Researcher: The starting design is an 84-residue minibinder against 50S ribosomal protein L18e from the DPANN group.

Target: MNEISKTTLKKRSKNKTAPELVETISLALKNPAWLSVTKILSGPTRSFSAINLDNIDSKTKAGDTVLIPGKVLSKGELTKKLRIVALSFSEKVKEKVKESKSELVTILEEIKKNPKFEGIKLITNTK

Starting binder: QNESRFSGRFYLRLFRRHLRELREEVRRARGSGEAKRRAIRDGIQLAANIIEVFRDNTDDEDERDEFTFMVLIYLNRFIIIILQ

This is the structural model for those sequences.
């Protein structure tokens, strides 16, 4: 189905998520260690994760690198320093992570520096 | 049931672009035998990756089979070109 790329490109060129997603999938396809993440990002948007800070905090230890295949939301707080890898982050998340000195990284950036998917904990909504 | 965000045409376009990049790498290495073997290995791995991603995100058996067939056609042509 080619309708997404044709229709979306013209009207939604300012939507940073769509161009970044395409580039992310393109790069991830070259790196077999990222295949499980690639499958999620290639599927429907409803399969993406949307996870709040408090859920991330409860599932992690200080110094962890975690990946959310989707968006990080701002509910709750982080009590520890983390590297959080995701497709996108809400604006409030960007402000809140300064207090814990956590690092926010896009999936695209992480693939470039860590093509072998080493040391990353995958966190999804489901289950 | 429309589980895939992207069409087979989209993935085939990406596949062909990556194969062109691999051919350029072989050209930069002056067609050395080692560069050719790396390019073929990487092309095969790339084909396997996109076939798996497409099949995982597409429920229609005919679409899956047609996509796989097209990827293998492009892969075979790529290998022939590299080995020339």
């Amino acid at each position: 189905m080619n309708e997404i790329s044709k229709t979306t490109l013209k009207k939604r060129s300012k939507n940073k998520t769509a161009p970044e997603l395409v580039e992310t999938i393109s790069l991830a396809l070259k790196n077999p260690a990222w295949l499980s993440v690639t499958k999620i990002l290639s599927g429907p948007t409803r399969s993406f994760s949307a996870i709040n800070l408090d859920n991330i905090d409860s599932k992690t230890k200080a110094g962890d690198t975690v990946l959310i295949p989707g968006k990080v939301l701002s509910k709750g707080e982080l009590t520890k320093k983390l590297r959080i890898v995701a497709l996108s982050f809400s604006e409030k998340v960007k402000e809140k992570v300064k207090e814990s000195k956590s690092e926010l990284v896009t999936i695209l950036e992480e693939i470039k520096k860590n093509p072998k998917f080493e040391g990353i904990k995958l966190i999804t909504n489901t289950k | 049931q429309n589980e895939s965000r992207f069409s087979g045409r989209f993935y085939l376009r990406l596949f062909r672009r990556h194969l062109r990049e691999l051919r350029e790498e072989v050209r930069r290495a002056r067609g050395s035998g080692e560069a050719k073997r790396r390019a073929i290995r990487d092309g095969i791995q790339l084909a396997a990756n996109i076939i798996e991603v497409f099949r995982d995100n597409t429920d229609d058996e005919d679409e899956r089979d047609e996509f796989t067939f097209m990827v293998l056609i492009y892969l075979n042509r790529f290998i022939i070109i590299i080995l020339q």

How does it sit?

Modeller: Its opening loop and first two helices lie against a largely helical site. Binder Phe6 and Phe10 cover the target's Val22, while binder Tyr11, Leu46, Ile50 and Val53 surround the target's Leu29. Polar contacts reach the target's Ser26, Lys30, Lys39, Ser42 and Thr45. All structures and binding effects here are computed, not measured.

Researcher: What do the binder replacements Glu34Ala and Asp62Glu do?

Modeller: Neither original residue, in the second and third helices respectively, touches the target steadily. The pair is predicted to be advantageous, and this mutant becomes the best design so far. Both positions stay out of contact, though binder Val53 now reaches the target's Leu35. Alanine favors helices, so the benefit may be indirect.

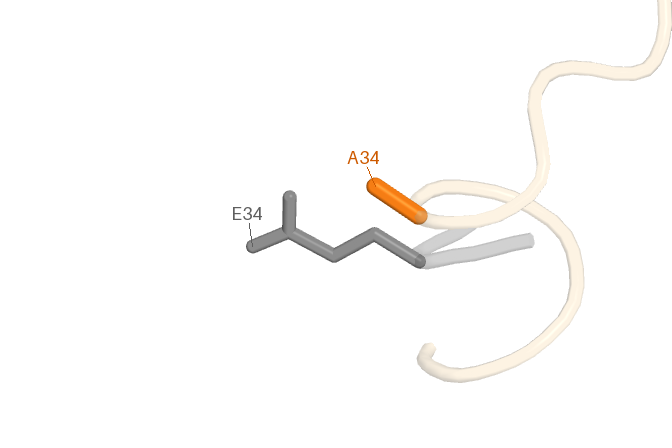
Glu34Ala has no target residue close enough to draw; close-ups show old side chains in gray, new ones in orange and target residues in blue. The close-ups each come from a single predicted structure, whose polar contacts are dashed; the text goes by what most predictions agree on, which may be fewer bonds.

Researcher: Building on that, what about His18Asn with Gly33Ala?

Modeller: His18, in the first helix, hydrogen-bonds to the target's Ser26, including its backbone, and rests against Lys30. Gly33 has no steady contact. This mutant is predicted to be damaging and is dropped. Asn18 loses the backbone bond, and binder Arg5 leaves the target's Pro44 and Phe48. Either loss could contribute.

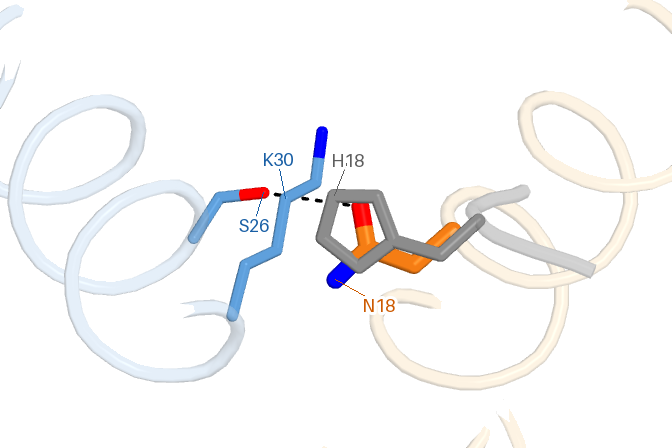
His18Asn beside the target's Ser26 and Lys30.

Researcher: And Arg5Gln, Glu21Ile, Asn49Met and Ile50Leu?

Modeller: On the target, Arg5 hydrogen-bonds to Thr45, Glu21 pairs with Lys30, Asn49 bonds to the backbone of Leu29, and Ile50 presses against Leu29. The combination is predicted to be severely damaging, so it is discarded. No reliable binding arrangement emerges. Methionine cannot replicate asparagine's hydrogen bond, nor isoleucine a salt bridge, but no single cause is isolated.

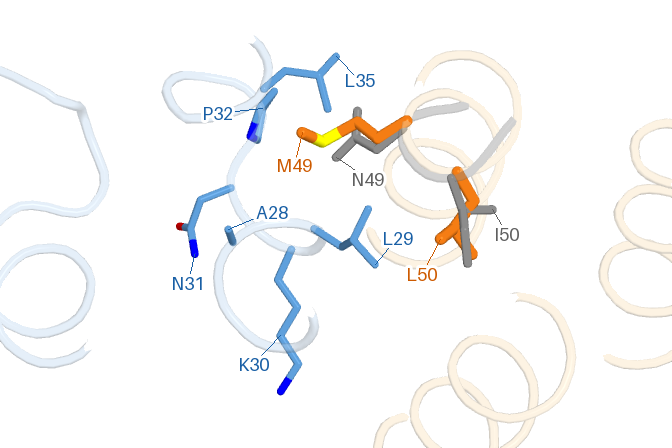
Asn49Met and Ile50Leu, laid onto the earlier pose, near the target's Leu29, Pro32 and Leu35.

Researcher: Suppose His18Asn comes with Asn2Arg.

Modeller: Asn2, in the opening loop, has no steady partner, while His18 holds the target's Ser26 and Lys30. These replacements are predicted to be strongly damaging and are not kept. Asn18 retains only Lys30, and binder Arg5 again leaves the target's Pro44 and Phe48. Arg2 grazes the target's Lys39, where like charges may repel.

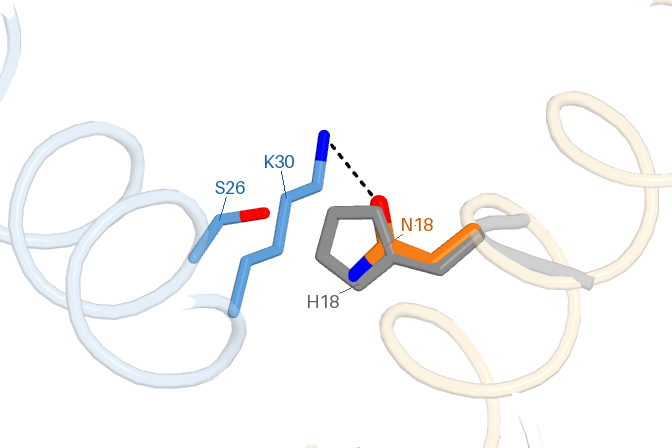
His18Asn with the target's Ser26 and Lys30.

Researcher: What if its partner is Asp56Ser?

Modeller: Asp56, in the second helix, lies against the target's Lys39, and His18 has the same contacts as before. The pairing is predicted to be damaging, leaving the best design so far unchanged. Ser56 still meets Lys39, but Asn18 only brushes the target's Lys30, and binder Arg5 loses the target's Gly43, Pro44 and Phe48. The trouble may therefore lie away from position 56.

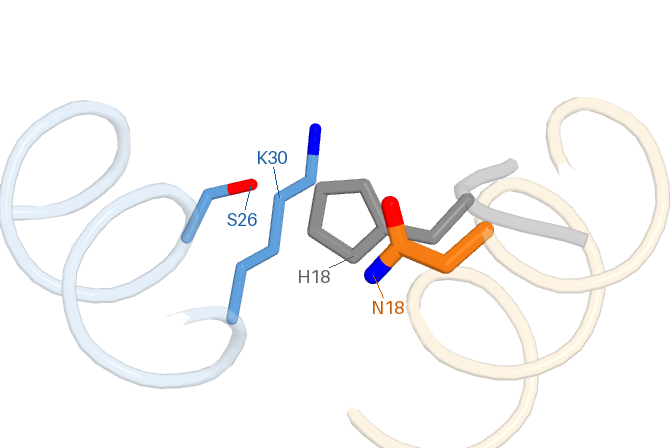
His18Asn near the target's Ser26 and Lys30.

Researcher: How about Tyr11Thr and Ile50Ser?

Modeller: Tyr11, in the first helix, hydrogen-bonds to the target's Ser42, and Ile50, in the second, covers the target's Leu29. Shrinking both is predicted to be highly damaging, and the mutant is set aside. The complex cannot be modelled confidently. A small polar serine probably leaves the leucine poorly buried, though Tyr11Thr may share the blame.

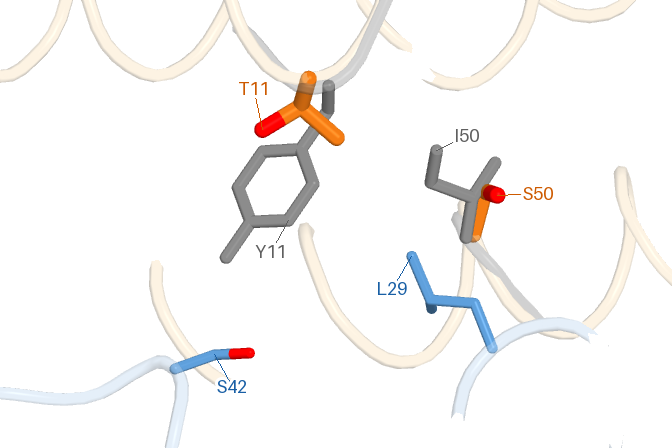
Tyr11Thr and Ile50Ser, laid onto the earlier pose, with the target's Leu29 and Ser42.

Researcher: Take Glu3Ser, Arg5Phe, Tyr11Leu and Asn57Trp.

Modeller: On the target, Glu3 forms a salt bridge with Arg46, while Arg5 bonds to Thr45, Tyr11 to Ser42 and Asn57 to the backbone of Lys39. The set is predicted to be very damaging and goes no further. Those polar links vanish, Trp57 lies against the target's Ser42, and the binder shifts, pulling its Val53 off the target's Leu29 and Thr38. The lost links may jointly have held it in register.

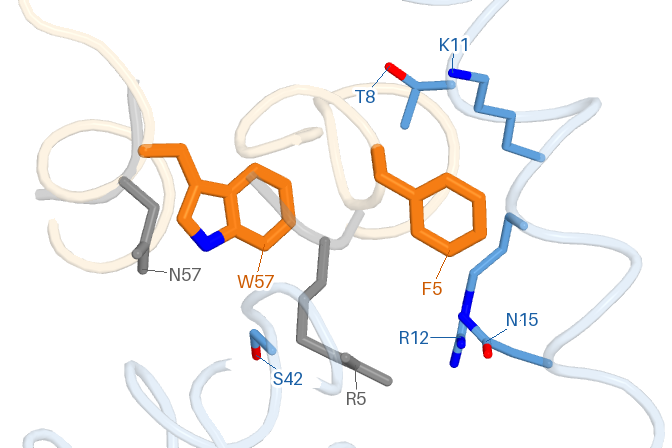
Arg5Phe and Asn57Trp, with the old binder laid onto the new pose, near the target's Lys11, Arg12 and Ser42.

Researcher: What happens with Phe6Leu, Phe10Leu, Arg17Pro and His18Arg?

Modeller: Both phenylalanines cover the target's Val22, with Phe6 also reaching Ile25. Arg17 and His18 hydrogen-bond to the target's Ser26. This mutant is predicted to be severely damaging and is rejected. It has no dependable placement on the target. Leucines offer less hydrophobic surface, and proline probably disrupts the first helix.

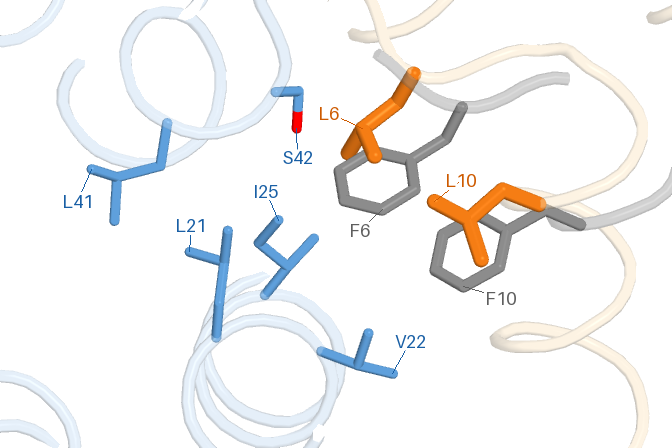
Phe6Leu and Phe10Leu near the target's Leu21, Val22 and Ile25.

Researcher: And Glu21Asp, Arg55Gly, Asp56Ser and Asp65Arg?

Modeller: Glu21 pairs with the target's Lys30 and Asp56 touches its Lys39, while Arg55 and Asp65 have no steady partners. Together they are predicted to be advantageous, and all four enter the best design so far. Ser56 stays against Lys39, the shorter Asp21 gives up the salt bridge, and the others remain out of contact. That bridge seems dispensable, but the contacts do not explain the gain.

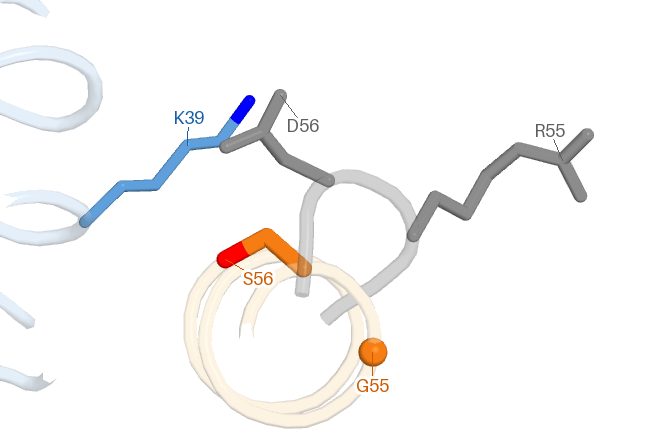
Asp56Ser and Arg55Gly with the target's Lys39.

Researcher: From there, what about Gln1Trp, Glu3Gln, Arg5Trp and Asn57His?

Modeller: Gln1 and Glu3 skim the target's Arg46 and Pro44 respectively. Arg5 bonds to its Thr45, and Asn57 to its Lys39 backbone. The group is predicted to be damaging and is not adopted. Yet contacts grow: Trp1 meets the target's Arg46, Trp5 spreads over its Arg12 and Ser42 through Thr45, and His57 adds a bond to Ser42. They do not account for the decline, although fixing a flexible loop in place can carry a cost.

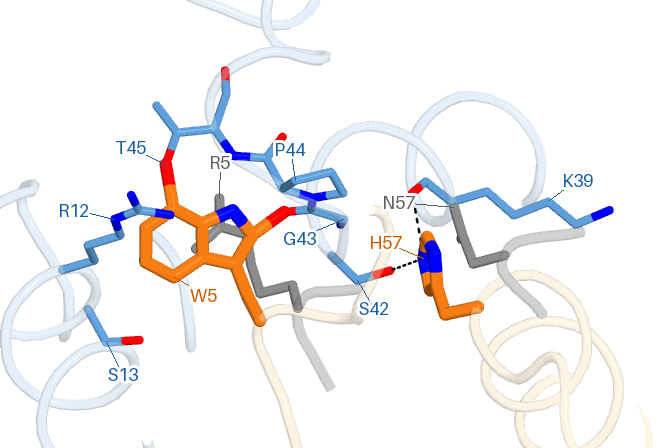
Arg5Trp and Asn57His near the target's Arg12, Lys39, Ser42 and Thr45.

Researcher: What of Ile50Thr with Val53Glu?

Modeller: Both original side chains sit on the target's Leu29, and Val53 also touches Thr38. The pair is predicted to be strongly damaging, so the best design so far stands. No convincing complex forms. Burying a hydroxyl and a charge against leucine probably strips them of water without supplying polar partners.

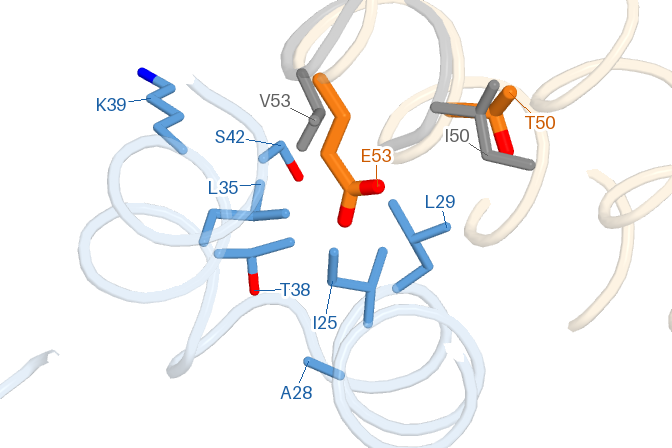
Val53Glu and Ile50Thr, laid onto the earlier pose, near the target's Leu29, Leu35 and Thr38.

Researcher: And Arg5Tyr with Tyr11Ile?

Modeller: Arg5 bonds to the target's Thr45, while Tyr11 touches its Leu29 and bonds to Ser42. These replacements are predicted to be tolerated, with essentially no change, and are not carried forward. Neither new residue holds a steady contact, which suggests that the remaining interface can manage without those links.

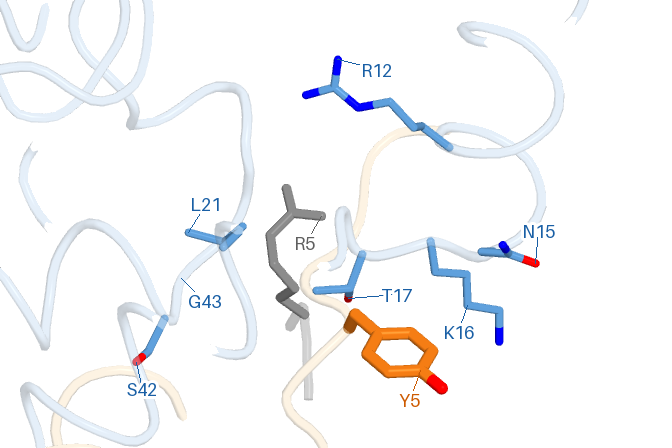
Arg5Tyr near the target's Arg12, Leu21 and Ser42.

Researcher: How do Glu3Thr and Leu46Arg fare?

Modeller: Glu3 just brushes the target's Pro44, and Leu46, in the second helix, lies on its Leu29 and Lys30. The change is predicted to be highly damaging and is dropped. Thr3 remains peripheral. Arg46 of the binder leaves Leu29 and bonds to the Lys30 backbone, while binder Tyr11 and His18 lose their hydrogen bonds. Trading hydrophobic cover for a charge probably unsettles the surrounding interface.

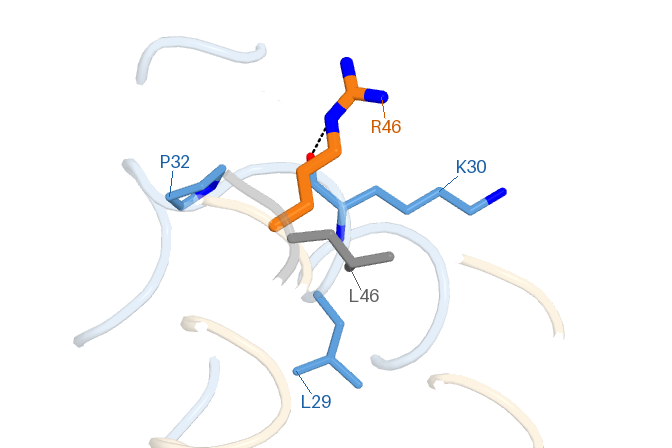
Leu46Arg with the target's Leu29, Lys30 and Pro32.

Researcher: What about His18Asn with Phe67Leu?

Modeller: His18 bonds to the target's Ser26 and touches Lys30, while Phe67, in the third helix, has no steady target contact. This mutant is predicted to be advantageous and becomes the best design so far. Asn18 now hydrogen-bonds to Lys30, binder Asn49 gains packing against the target's Leu29, and binder Val53 reaches the target's Lys39. Leu67 stays clear but might adjust the fold. Since His18Asn also appeared in poorer mutants, its effect may depend on context, or Phe67Leu may supply the gain.

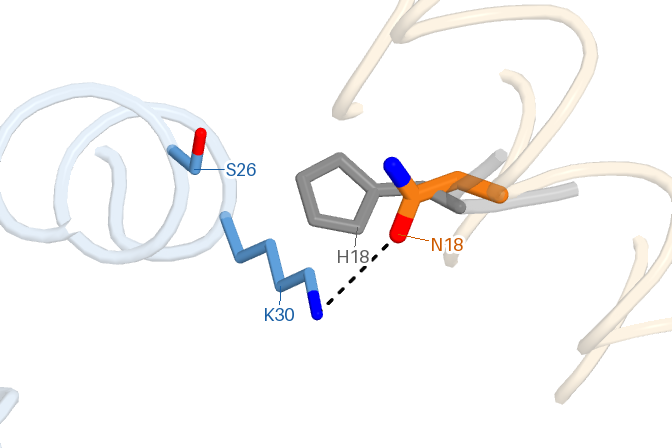
His18Asn alongside the target's Ser26 and Lys30.

Researcher: On that design, what do Phe10His and Asn18Tyr do?

Modeller: Phe10 covers the target's Val22, and Asn18 bonds to its Lys30. Replacing both is predicted to be very damaging, and neither is kept. The new rings touch the same partners, but the hydrogen bond disappears and the binder shifts, losing loop contacts with the target's Ser42 and Arg46. Histidine may be too polar for the valine, or tyrosine too bulky here.

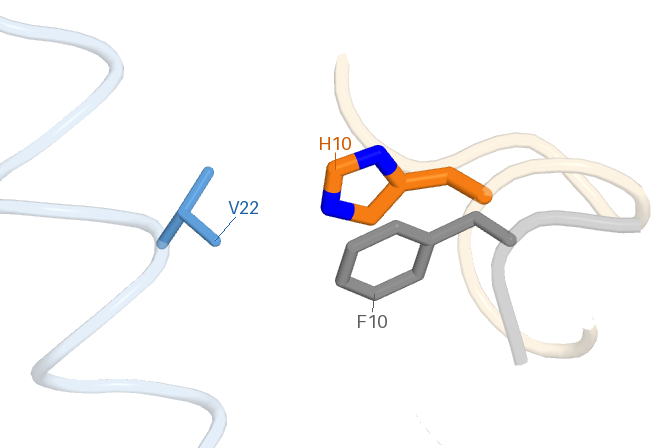
Phe10His against the target's Val22.

Researcher: And Glu3His, Asn57Met, Met70Glu and Ile80Ala?

Modeller: Glu3 pairs with the target's Arg46, and Asn57 bonds to its Lys39 backbone. Met70 and Ile80, in the third helix, have no steady target contacts. The combination is predicted to be severely damaging and is discarded. His3 and Met57 only graze the target, losing both polar links. Removing two hydrophobic side chains may also weaken the binder's fold.

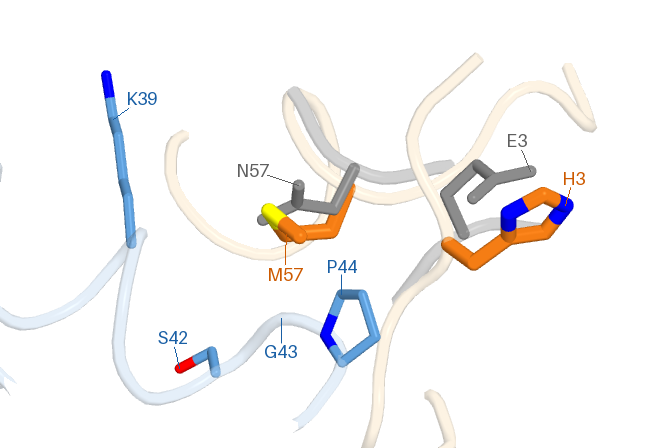
Glu3His and Asn57Met, with the old binder laid onto the new pose, near the target's Lys39, Ser42, Gly43 and Pro44.

Researcher: What about Arg5Leu, Phe6Tyr, Gln45Arg and Ile50Tyr?

Modeller: On the target, Arg5 bonds to Ser42, Gly43 and Thr45, Phe6 covers Val22 and Ile25, Gln45 touches Pro32, and Ile50 meets Leu29. This mutant is predicted to be strongly damaging and is not retained. All four positions still make contact, but Leu5 forms no hydrogen bonds, the binder shifts, and its Tyr11 leaves Leu29. The larger Tyr50 may crowd that patch.

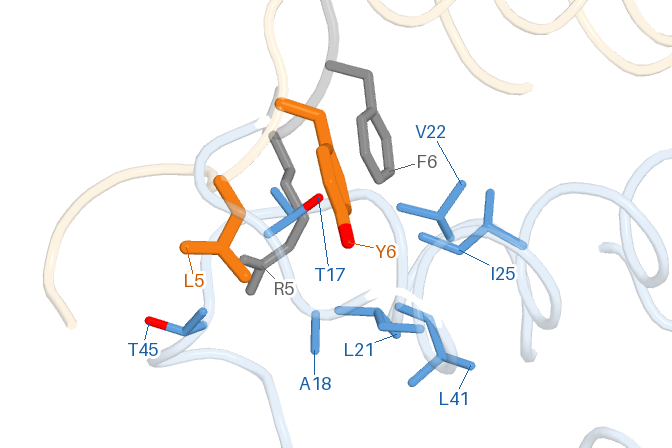
Arg5Leu and Phe6Tyr near the target's Leu21, Val22, Ile25 and Thr45.

Researcher: Which design is best overall?

Modeller: The one carrying His18Asn, Glu21Asp, Glu34Ala, Arg55Gly, Asp56Ser, Asp62Glu, Asp65Arg and Phe67Leu. It is predicted to be far better than the start, with a confidently modelled interface.

Final binder: QNESRFSGRFYLRLFRRNLRDLREEVRRARGSGAAKRRAIRDGIQLAANIIEVFGSNTDDEEERRELTFMVLIYLNRFIIIILQ

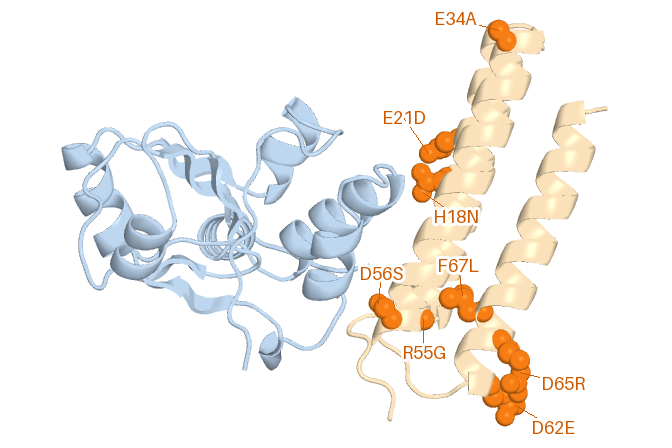
The final complex, with the target pale blue, the binder pale orange and side chains that differ from the start as orange spheres.

Researcher: So what does this target want?

Modeller: The predictions favor compact hydrophobic side chains at binder positions 46, 50 and 53 around the target's Leu29, and phenylalanines at 6 and 10 over its Val22. They also favor keeping polar partners at the rim: binder Asn49 and Asn57 for the target's Leu29 and Lys39 backbones, and binder Glu3 and Glu52 for its Arg46 and Lys39. Binder positions 5 and 11 appear more forgiving, position 18 can take histidine or asparagine depending on context, and 21 and 56 accept shorter side chains.

Because replacements came in groups, these preferences are inferences. The predictions argue against charged, polar or oversized residues over the target's Leu29, against proline in the binder's first helix, and against adding bulky rings merely to gain contact.